Client: My target is a DUF5655 domain-containing protein from a Bacillota bacterium: MDWYFTGSEWALPLFEAARQAILEAAGPGGSMTVQKTQIAFRIGPPGGCRPLQFAFLWLPRDGRRLPRAEGRPQRYLALTFGLGRREENPRIAAASEPYPGRFTHHMPLGAPSDLDETVRSWLREAAVFAVEKQRRRK

My starting design is a 70-residue minibinder: SAMEAMEEFLIKMLEEVSEDEDNDLTIDFMYEQYQRARAQGPRTRRARRLLRRLRRLLRRKRREAARRNQ

In silico complex, binder last:
């Protein structure tokens, strides 16, 4: 677990807060996979479908950064999640529609308190969307 | 250059995507980043080469995801 944050140990308390909020949004079947470039989160839907990705965390390194905006933290952990709609909240640093009806949203997390009810509500919506998106496929 | 570094990162990210798991959100993110890089326009031969490699890898991963989700 800790190897992803080697050299960025400042982010560990923030990651723990984010992990708790994201897994809470997924419920009992939620899971986390640590990769070299990201930490991916999935929801385990009823009915035996494989777990479905709805969010991931990543550190701004190796040339990857969120757009700068007034008030963005100097150091942050990035959160990406998918919705079936475009969220316009100013806390969203970037959003796009890379596939019809699927909107990616990216926001910086600078402190554990950023995992507030607004963000938690988006994470719950993202988890639900992942399941609904799968059920609408052929 | 900064574009080359981003393209190298994106290739690494796509290569670690496992066929055994759902990665639709990550693949959507990668398509978004690929489109941004293409729109910016590569300025060096290396950046153009990396962008072509990224396009091929991304297309393959999207096909694999489509088969898995059927």
């Amino acid at each position: 677990m800790d190897w992803y944050f080697t050299g960025s140990e400042w982010a560990l308390p923030l990651f723990e807060a984010a992990r708790q909020a994201i897994l809470e949004a997924a419920g009992p079947g939620g899971s986390m996979t640590v990769q070299k470039t990201q930490i991916a989160f999935r929801i385990g839907p009823p009915g035996g479908c494989r777990p479905l990705q709805f969010a991931f965390l990543w550190l701004p390194r190796d040339g990857r950064r969120l757009p700068r905006a007034e008030g963005r933290p100097q150091r942050y952990l990035a959160l990406t999640f998918g919705l079936g709609r475009r969220e316009e909240n100013p806390r969203i640093a970037a959003a796009s529609e890379p596939y019809p009806g699927r909107f990616t949203h990216h926001m910086p997390l600078g402190a554990p308190s950023d995992l507030d009810e607004t963000v938690r509500s988006w994470l719950r919506e993202a988890a639900v969307f992942a399941v609904e998106k799968q059920r609408r496929r052929k | 250059s900064a574009m080359e570094a981003m393209e190298e990162f994106l290739i690494k990210m796509l290569e670690e995507v496992s066929e055994d798991e759902d990665n639709d959100l990550t693949i959507d993110f990668m398509y978004e980043q690929y489109q941004r890089a293409r729109a910016q326009g590569p300025r060096t031969r290396r950046a153009r080469r990396l962008l072509r490699r990224l396009r091929r890898l991304l297309r393959r991963k999207r096909r694999e995801a489509a088969r898995r989700n059927q």

Where does it sit?

Consultant: All structures and outcomes here are computed, not measured. The binder's first helix lies along the target's Gln35–Gln38 loop, and its second crosses a sheet carrying Gln53, Phe56 and His106. An acidic stretch linking these helices faces target arginines. Each mutant is built on, and compared with, the best design so far: the reference.

Client: Is V17I neutral for binding?

Consultant: No, it is predicted to be beneficial, and this mutant becomes the reference. Val17, in the binder's loop, has no lasting contact, whereas isoleucine grazes target Gln35 and Gln38. The extra carbon may fill a little space.

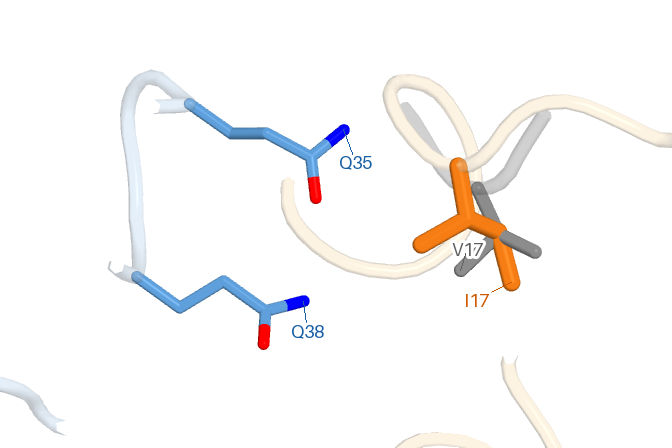
V17I beside target Gln35 and Gln38, with the old side chain gray, the new orange and target residues blue. In every panel, a dashed line is a polar contact in that particular model; the text counts only contacts that most of the models share.

Client: Does T26V strengthen the binder's hold?

Consultant: No, predicted binding gets much weaker. Thr26, in the second helix, hydrogen-bonds to target Gln38 and Gln53, and the mutant has no reliable placement. Valine is similar in size, so the missing hydroxyl is the likely cause.

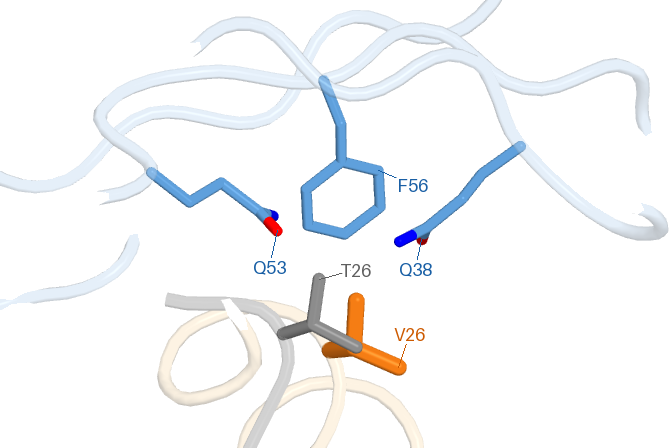
T26V with target Gln38, Gln53 and Phe56.

Client: True or false: E21Q with E32K binds about as well as the reference?

Consultant: False; modelled binding is far worse, with no convincing arrangement. Binder Glu21 forms a salt bridge with target Arg42, while binder Glu32 hydrogen-bonds to target Ser96, Thr104 and His106. Losing either carboxylate could be responsible.

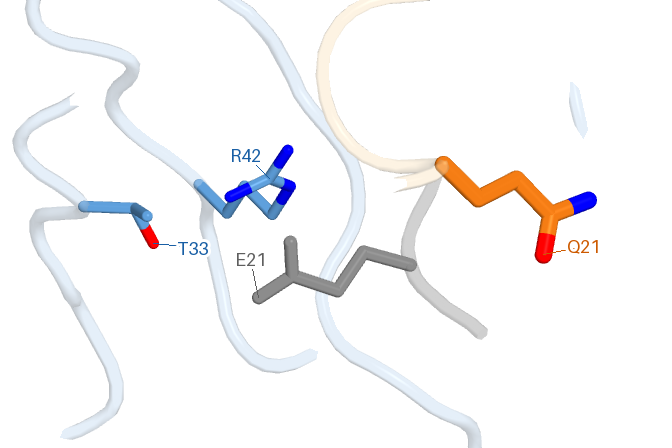
E21Q overlaid on the reference pose, with target Thr33 and Arg42.

Client: Would E32I tighten the grip?

Consultant: No, it greatly weakens the predicted grip. Isoleucine cannot make glutamate's hydrogen bonds and only brushes target Ser96, while some first-helix contacts also disappear. This patch of sheet seems to want a polar partner.

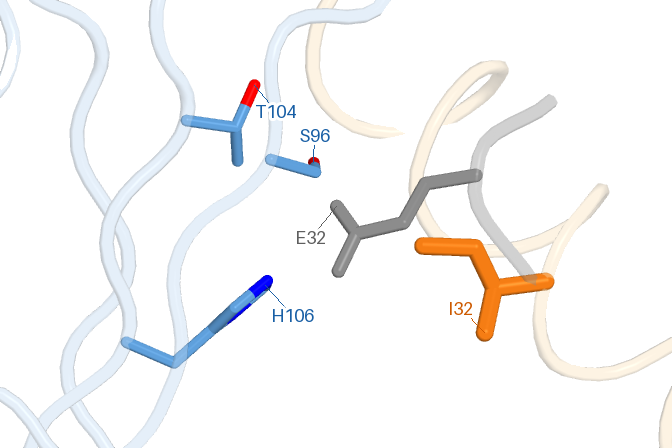
E32I with target Ser96, Thr104 and His106.

Client: Does E16K with R68L reduce affinity?

Consultant: Yes, computed affinity drops sharply, and the binder's position becomes uncertain. Binder Glu16 hydrogen-bonds to the backbone of target Lys36 and Thr37, an acceptor role lysine cannot fill. Binder Arg68 rests against the like-charged target Arg50. I suspect E16K, but the replacements aren't separated.

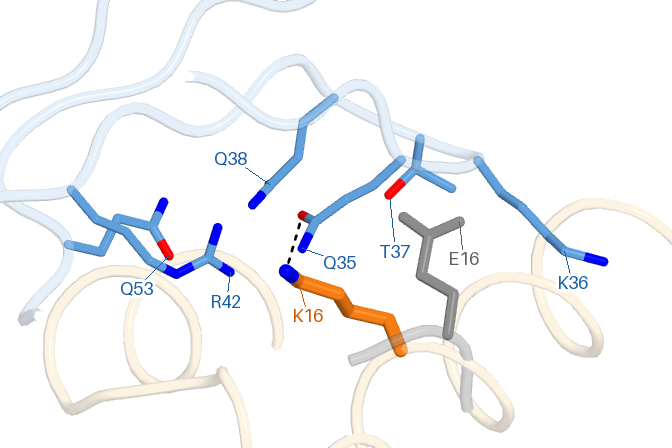
E16K with target Gln35, Lys36, Thr37 and Gln38.

Client: After E16Q, does binding go down?

Consultant: Yes, it is predicted to go down. Binder Glu16 nestles against target Gln35, Lys36 and Thr37, but glutamine keeps no stable contact. Their shapes are similar, suggesting that the negative charge matters.

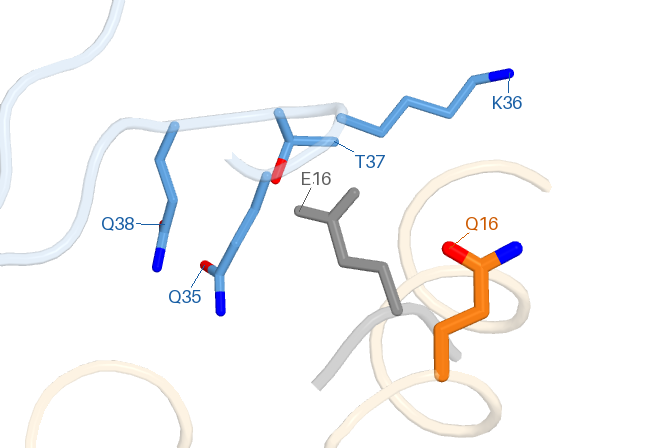
E16Q beside the target's Gln35–Gln38 loop.

Client: Is L25V with D28Y a neutral change?

Consultant: No, it is predicted to be very detrimental, leaving no trustworthy pose. Binder Leu25 sits against target residues including Phe54, Phe56 and Phe81, and binder Asp28 pairs with target Arg102. Shorter hydrophobic reach, lost charge or both could explain it.

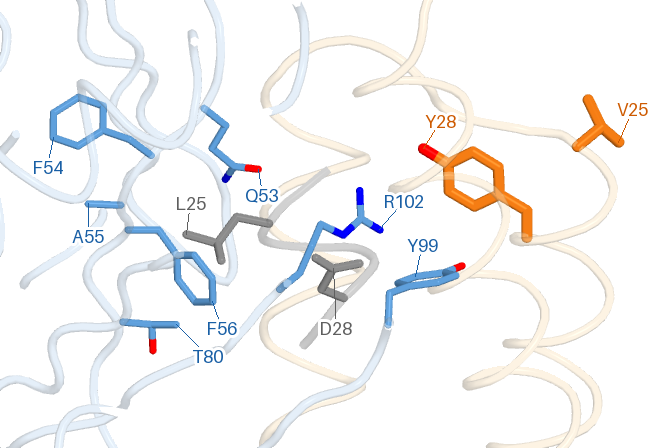
L25V and D28Y overlaid on the reference pose, with target Phe54, Phe56, Tyr99 and Arg102.

Client: Does R62L strengthen the hold?

Consultant: No, modelled binding gets far weaker. Arg62, in the binder's third helix, lies against target Tyr99 and hydrogen-bonds to it. Leucine does neither; the binder shifts and loses some first-helix contacts. Arginine may help set the orientation.

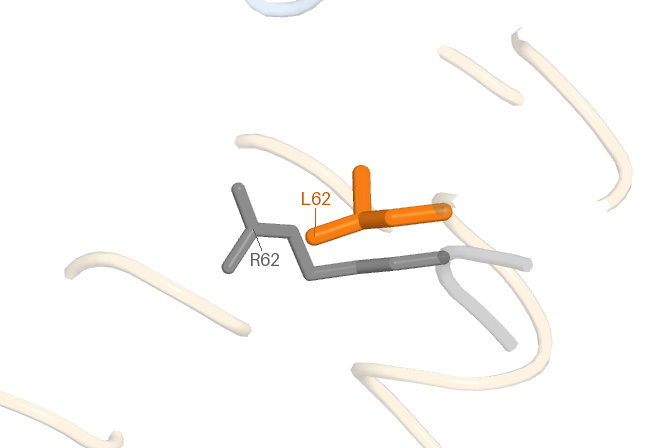
R62L, with the old binder superimposed on the new pose.

Client: True or false: L25T with F29I roughly matches the reference?

Consultant: False; it is expected to bind far worse, and no dependable pose emerges. Binder Leu25 and Phe29 both touch target Phe56, with Phe29 also reaching target Trp58 and His106. Smaller side chains probably cover this aromatic surface poorly, though neither replacement can be singled out.

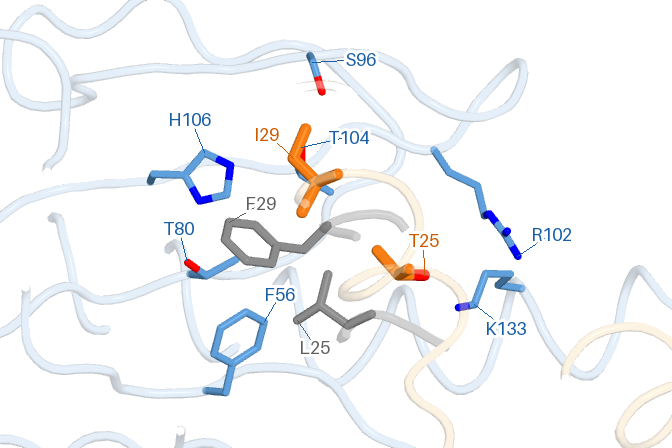
L25T and F29I overlaid on the reference pose, with target Phe56, Thr80 and His106.

Client: Would D22Y with E32Y improve the grip?

Consultant: No, the computed grip is much weaker, with no clear placement. Binder Asp22 touches target Leu52 and hydrogen-bonds to target Gln53's backbone, while binder Glu32 bonds to the polar patch on the sheet. Bulky tyrosine could disrupt either site.

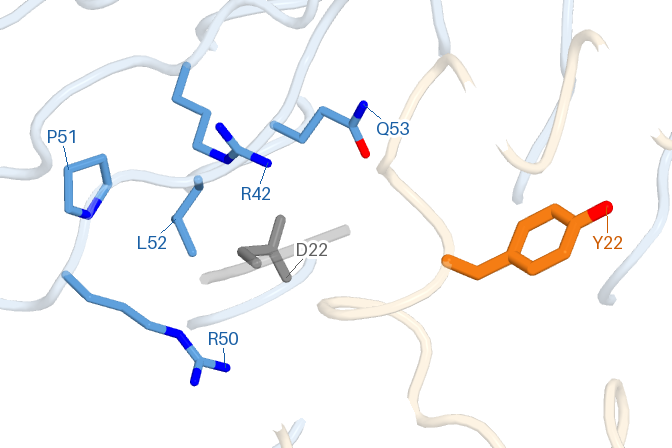
D22Y overlaid on the reference pose, with target Arg42, Arg50, Leu52 and Gln53.

Client: Does F9K with R36I lower affinity?

Consultant: Yes, predicted affinity falls steeply. Binder Phe9 leans on target Thr37 and Arg64, whereas lysine merely skims target Asp62. Binder position 36 loses its faint contact with target Ala94, and the binder moves. Losing the ring is a plausible but unproven cause.

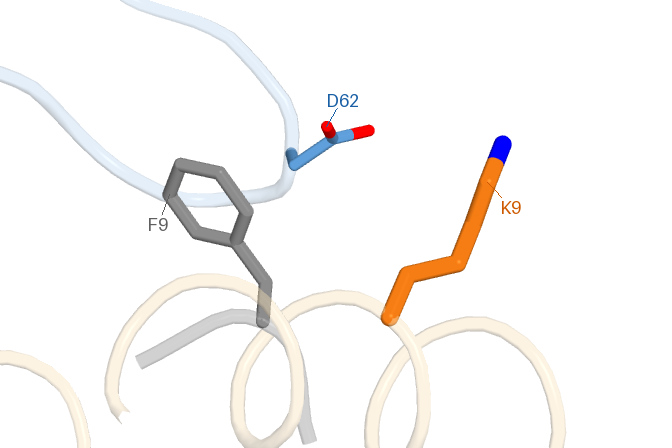
F9K near target Asp62, with the old binder superimposed on the new pose.

Client: With E32L, does binding go down?

Consultant: Yes, predicted binding goes far down. Leucine rests against target Ser96 but loses the hydrogen bonds to it, Thr104 and His106. As with isoleucine, hydrophobic contact appears a poor substitute.

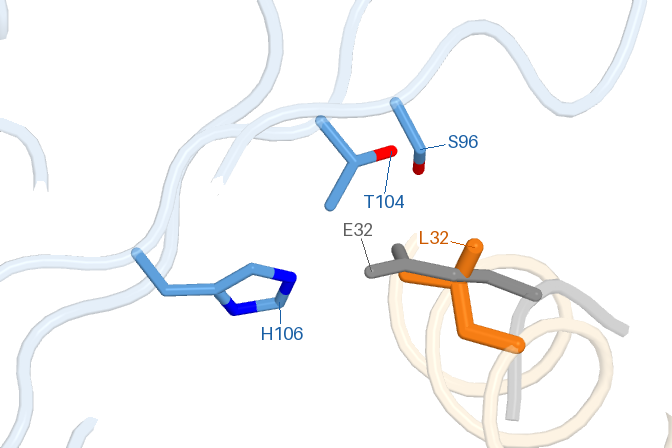
E32L with target Ser96, Thr104 and His106.

Client: Is E7L with K12E neutral?

Consultant: No, it benefits modelled binding, and both replacements join the reference. Binder Lys12 only grazes target Thr37; glutamate settles against it and forms a salt bridge with target Lys36. Binder position 7 has no persistent contact before or after. Better charge matching may help, but the credit belongs to the pair.

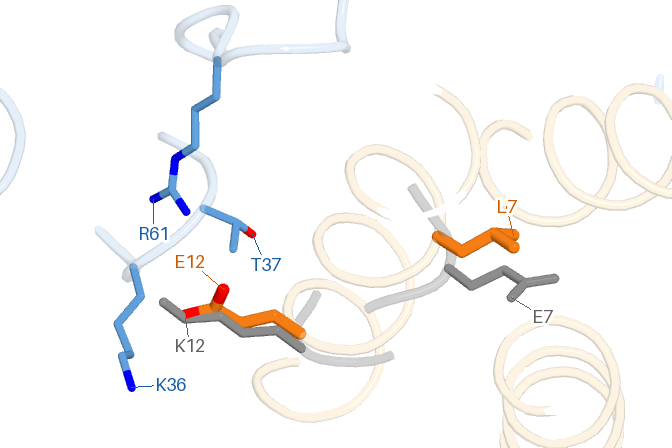
K12E and E7L with target Lys36, Thr37 and Arg61.

Client: Does Q40R strengthen the hold?

Consultant: No, predicted binding stays roughly where it was, so the reference stands. Neither side chain engages the target steadily. Binder Glu12 loses its salt bridge, which suggests that bridge is dispensable.

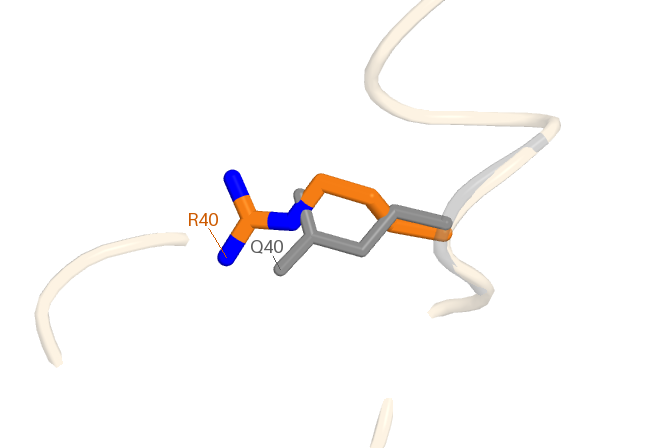
Q40R in close-up on the binder.

Client: True or false: F9H and the reference bind about equally?

Consultant: False; the mutant is predicted to bind worse. Histidine keeps contact with target Thr37 and Arg64 and adds Asp62, but binder positions 9 and 29 both lose target Trp58. A larger, more hydrophobic ring seems to suit that tryptophan.

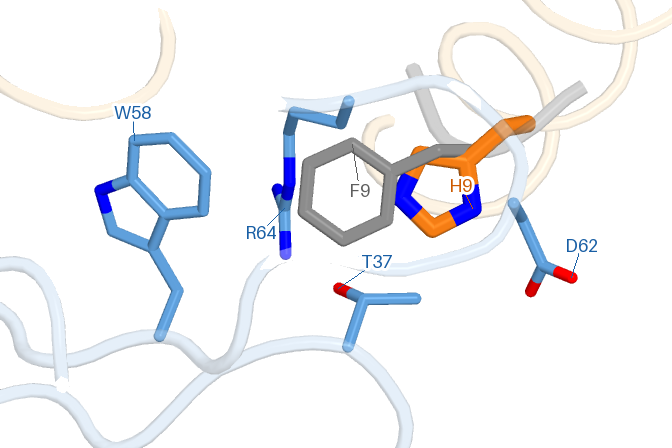
F9H with target Thr37, Trp58, Asp62 and Arg64.

Client: Would E16H strengthen the grip?

Consultant: No, it weakens the modelled grip severely. Histidine touches target Lys36 but makes none of glutamate's hydrogen bonds to that loop, again pointing to a need for the carboxylate.

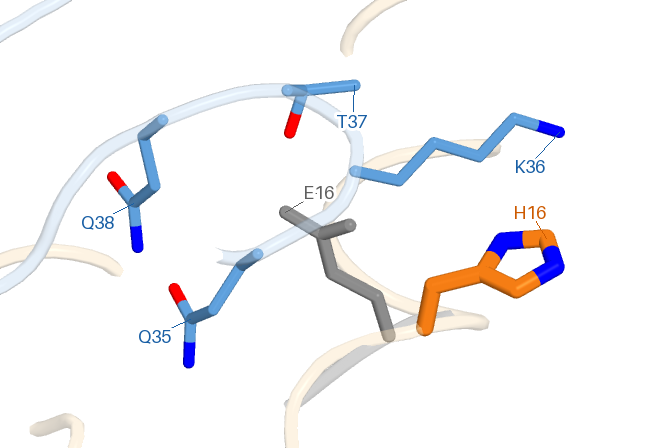
E16H beside the target's Gln35–Gln38 loop.

Client: Does M30A reduce affinity?

Consultant: No, computed affinity seems to increase, and M30A enters the reference. Neither methionine nor alanine holds a target contact here. Elsewhere, binder Ala5 now meets target Gly63, and binder Glu32 meets target Pro98. The helices may settle differently, but the contacts offer no direct explanation.

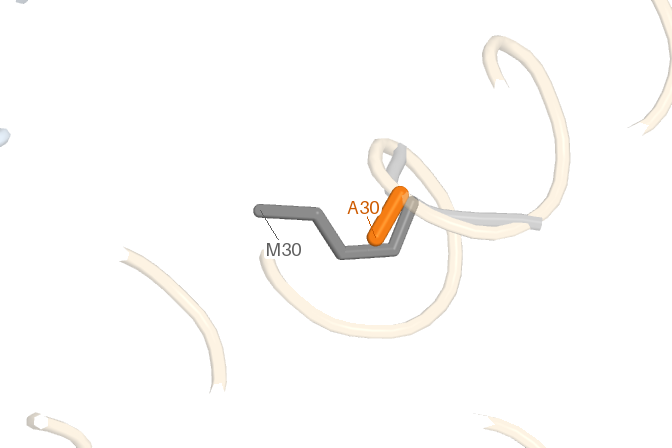
M30A in close-up on the binder.

Client: After T26Q with Q33S, does binding go down?

Consultant: Yes, predicted binding declines. Binder Gln26 preserves the hydrogen bonds to target Gln38 and Gln53 and adds packing against Phe56. However, binder position 33 loses its light touch on target His106, and binder Glu32 trades packing against target Ser96, Pro98 and His106 for Thr104. Either replacement could be the cause.

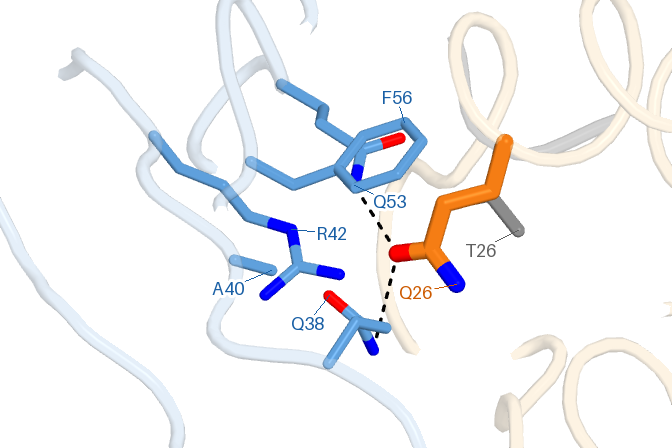
T26Q with target Gln38, Arg42, Gln53 and Phe56.

Client: Which design is best overall?

Consultant: The one carrying E7L, K12E, V17I and M30A, predicted to bind far better than the start, with a confidently modelled interface: SAMEAMLEFLIEMLEEISEDEDNDLTIDFAYEQYQRARAQGPRTRRARRLLRRLRRLLRRKRREAARRNQ

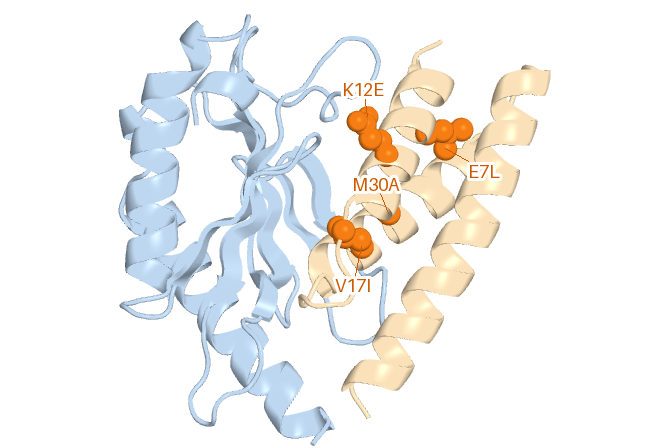
The final complex, target pale blue and binder pale orange, with side chains that differ from the start as orange spheres.

Client: What does this target want from a binder?

Consultant: The predictions favor well-placed hydrogen bonds around a hydrophobic center. On the binder, single replacements support a carboxylate at Glu16 for the target's Lys36–Thr37 loop, a hydroxyl at Thr26 for target Gln38 and Gln53, and Glu32 for target Ser96, Thr104 and His106. They also favor the binder's hydrophobic Phe9 ring near target Trp58, and keeping binder Arg62, although its contact is absent from the final model.

Binder Leu25 and Phe29 cover the aromatic surface around target Phe56, while binder Glu21, Asp22, Asp24 and Asp28 meet the target's positive charges. The case for these is less direct, resting on paired replacements or, for Asp24, contacts alone.

The predicted gains come at the edge of the interface or away from it: binder Ile17, Ala30, and Leu7 together with Glu12. The predictions argue against neutralizing or reversing the anchoring acids, swapping hydrogen-bonding side chains for hydrophobic ones, and making the central hydrophobic residues smaller or more polar.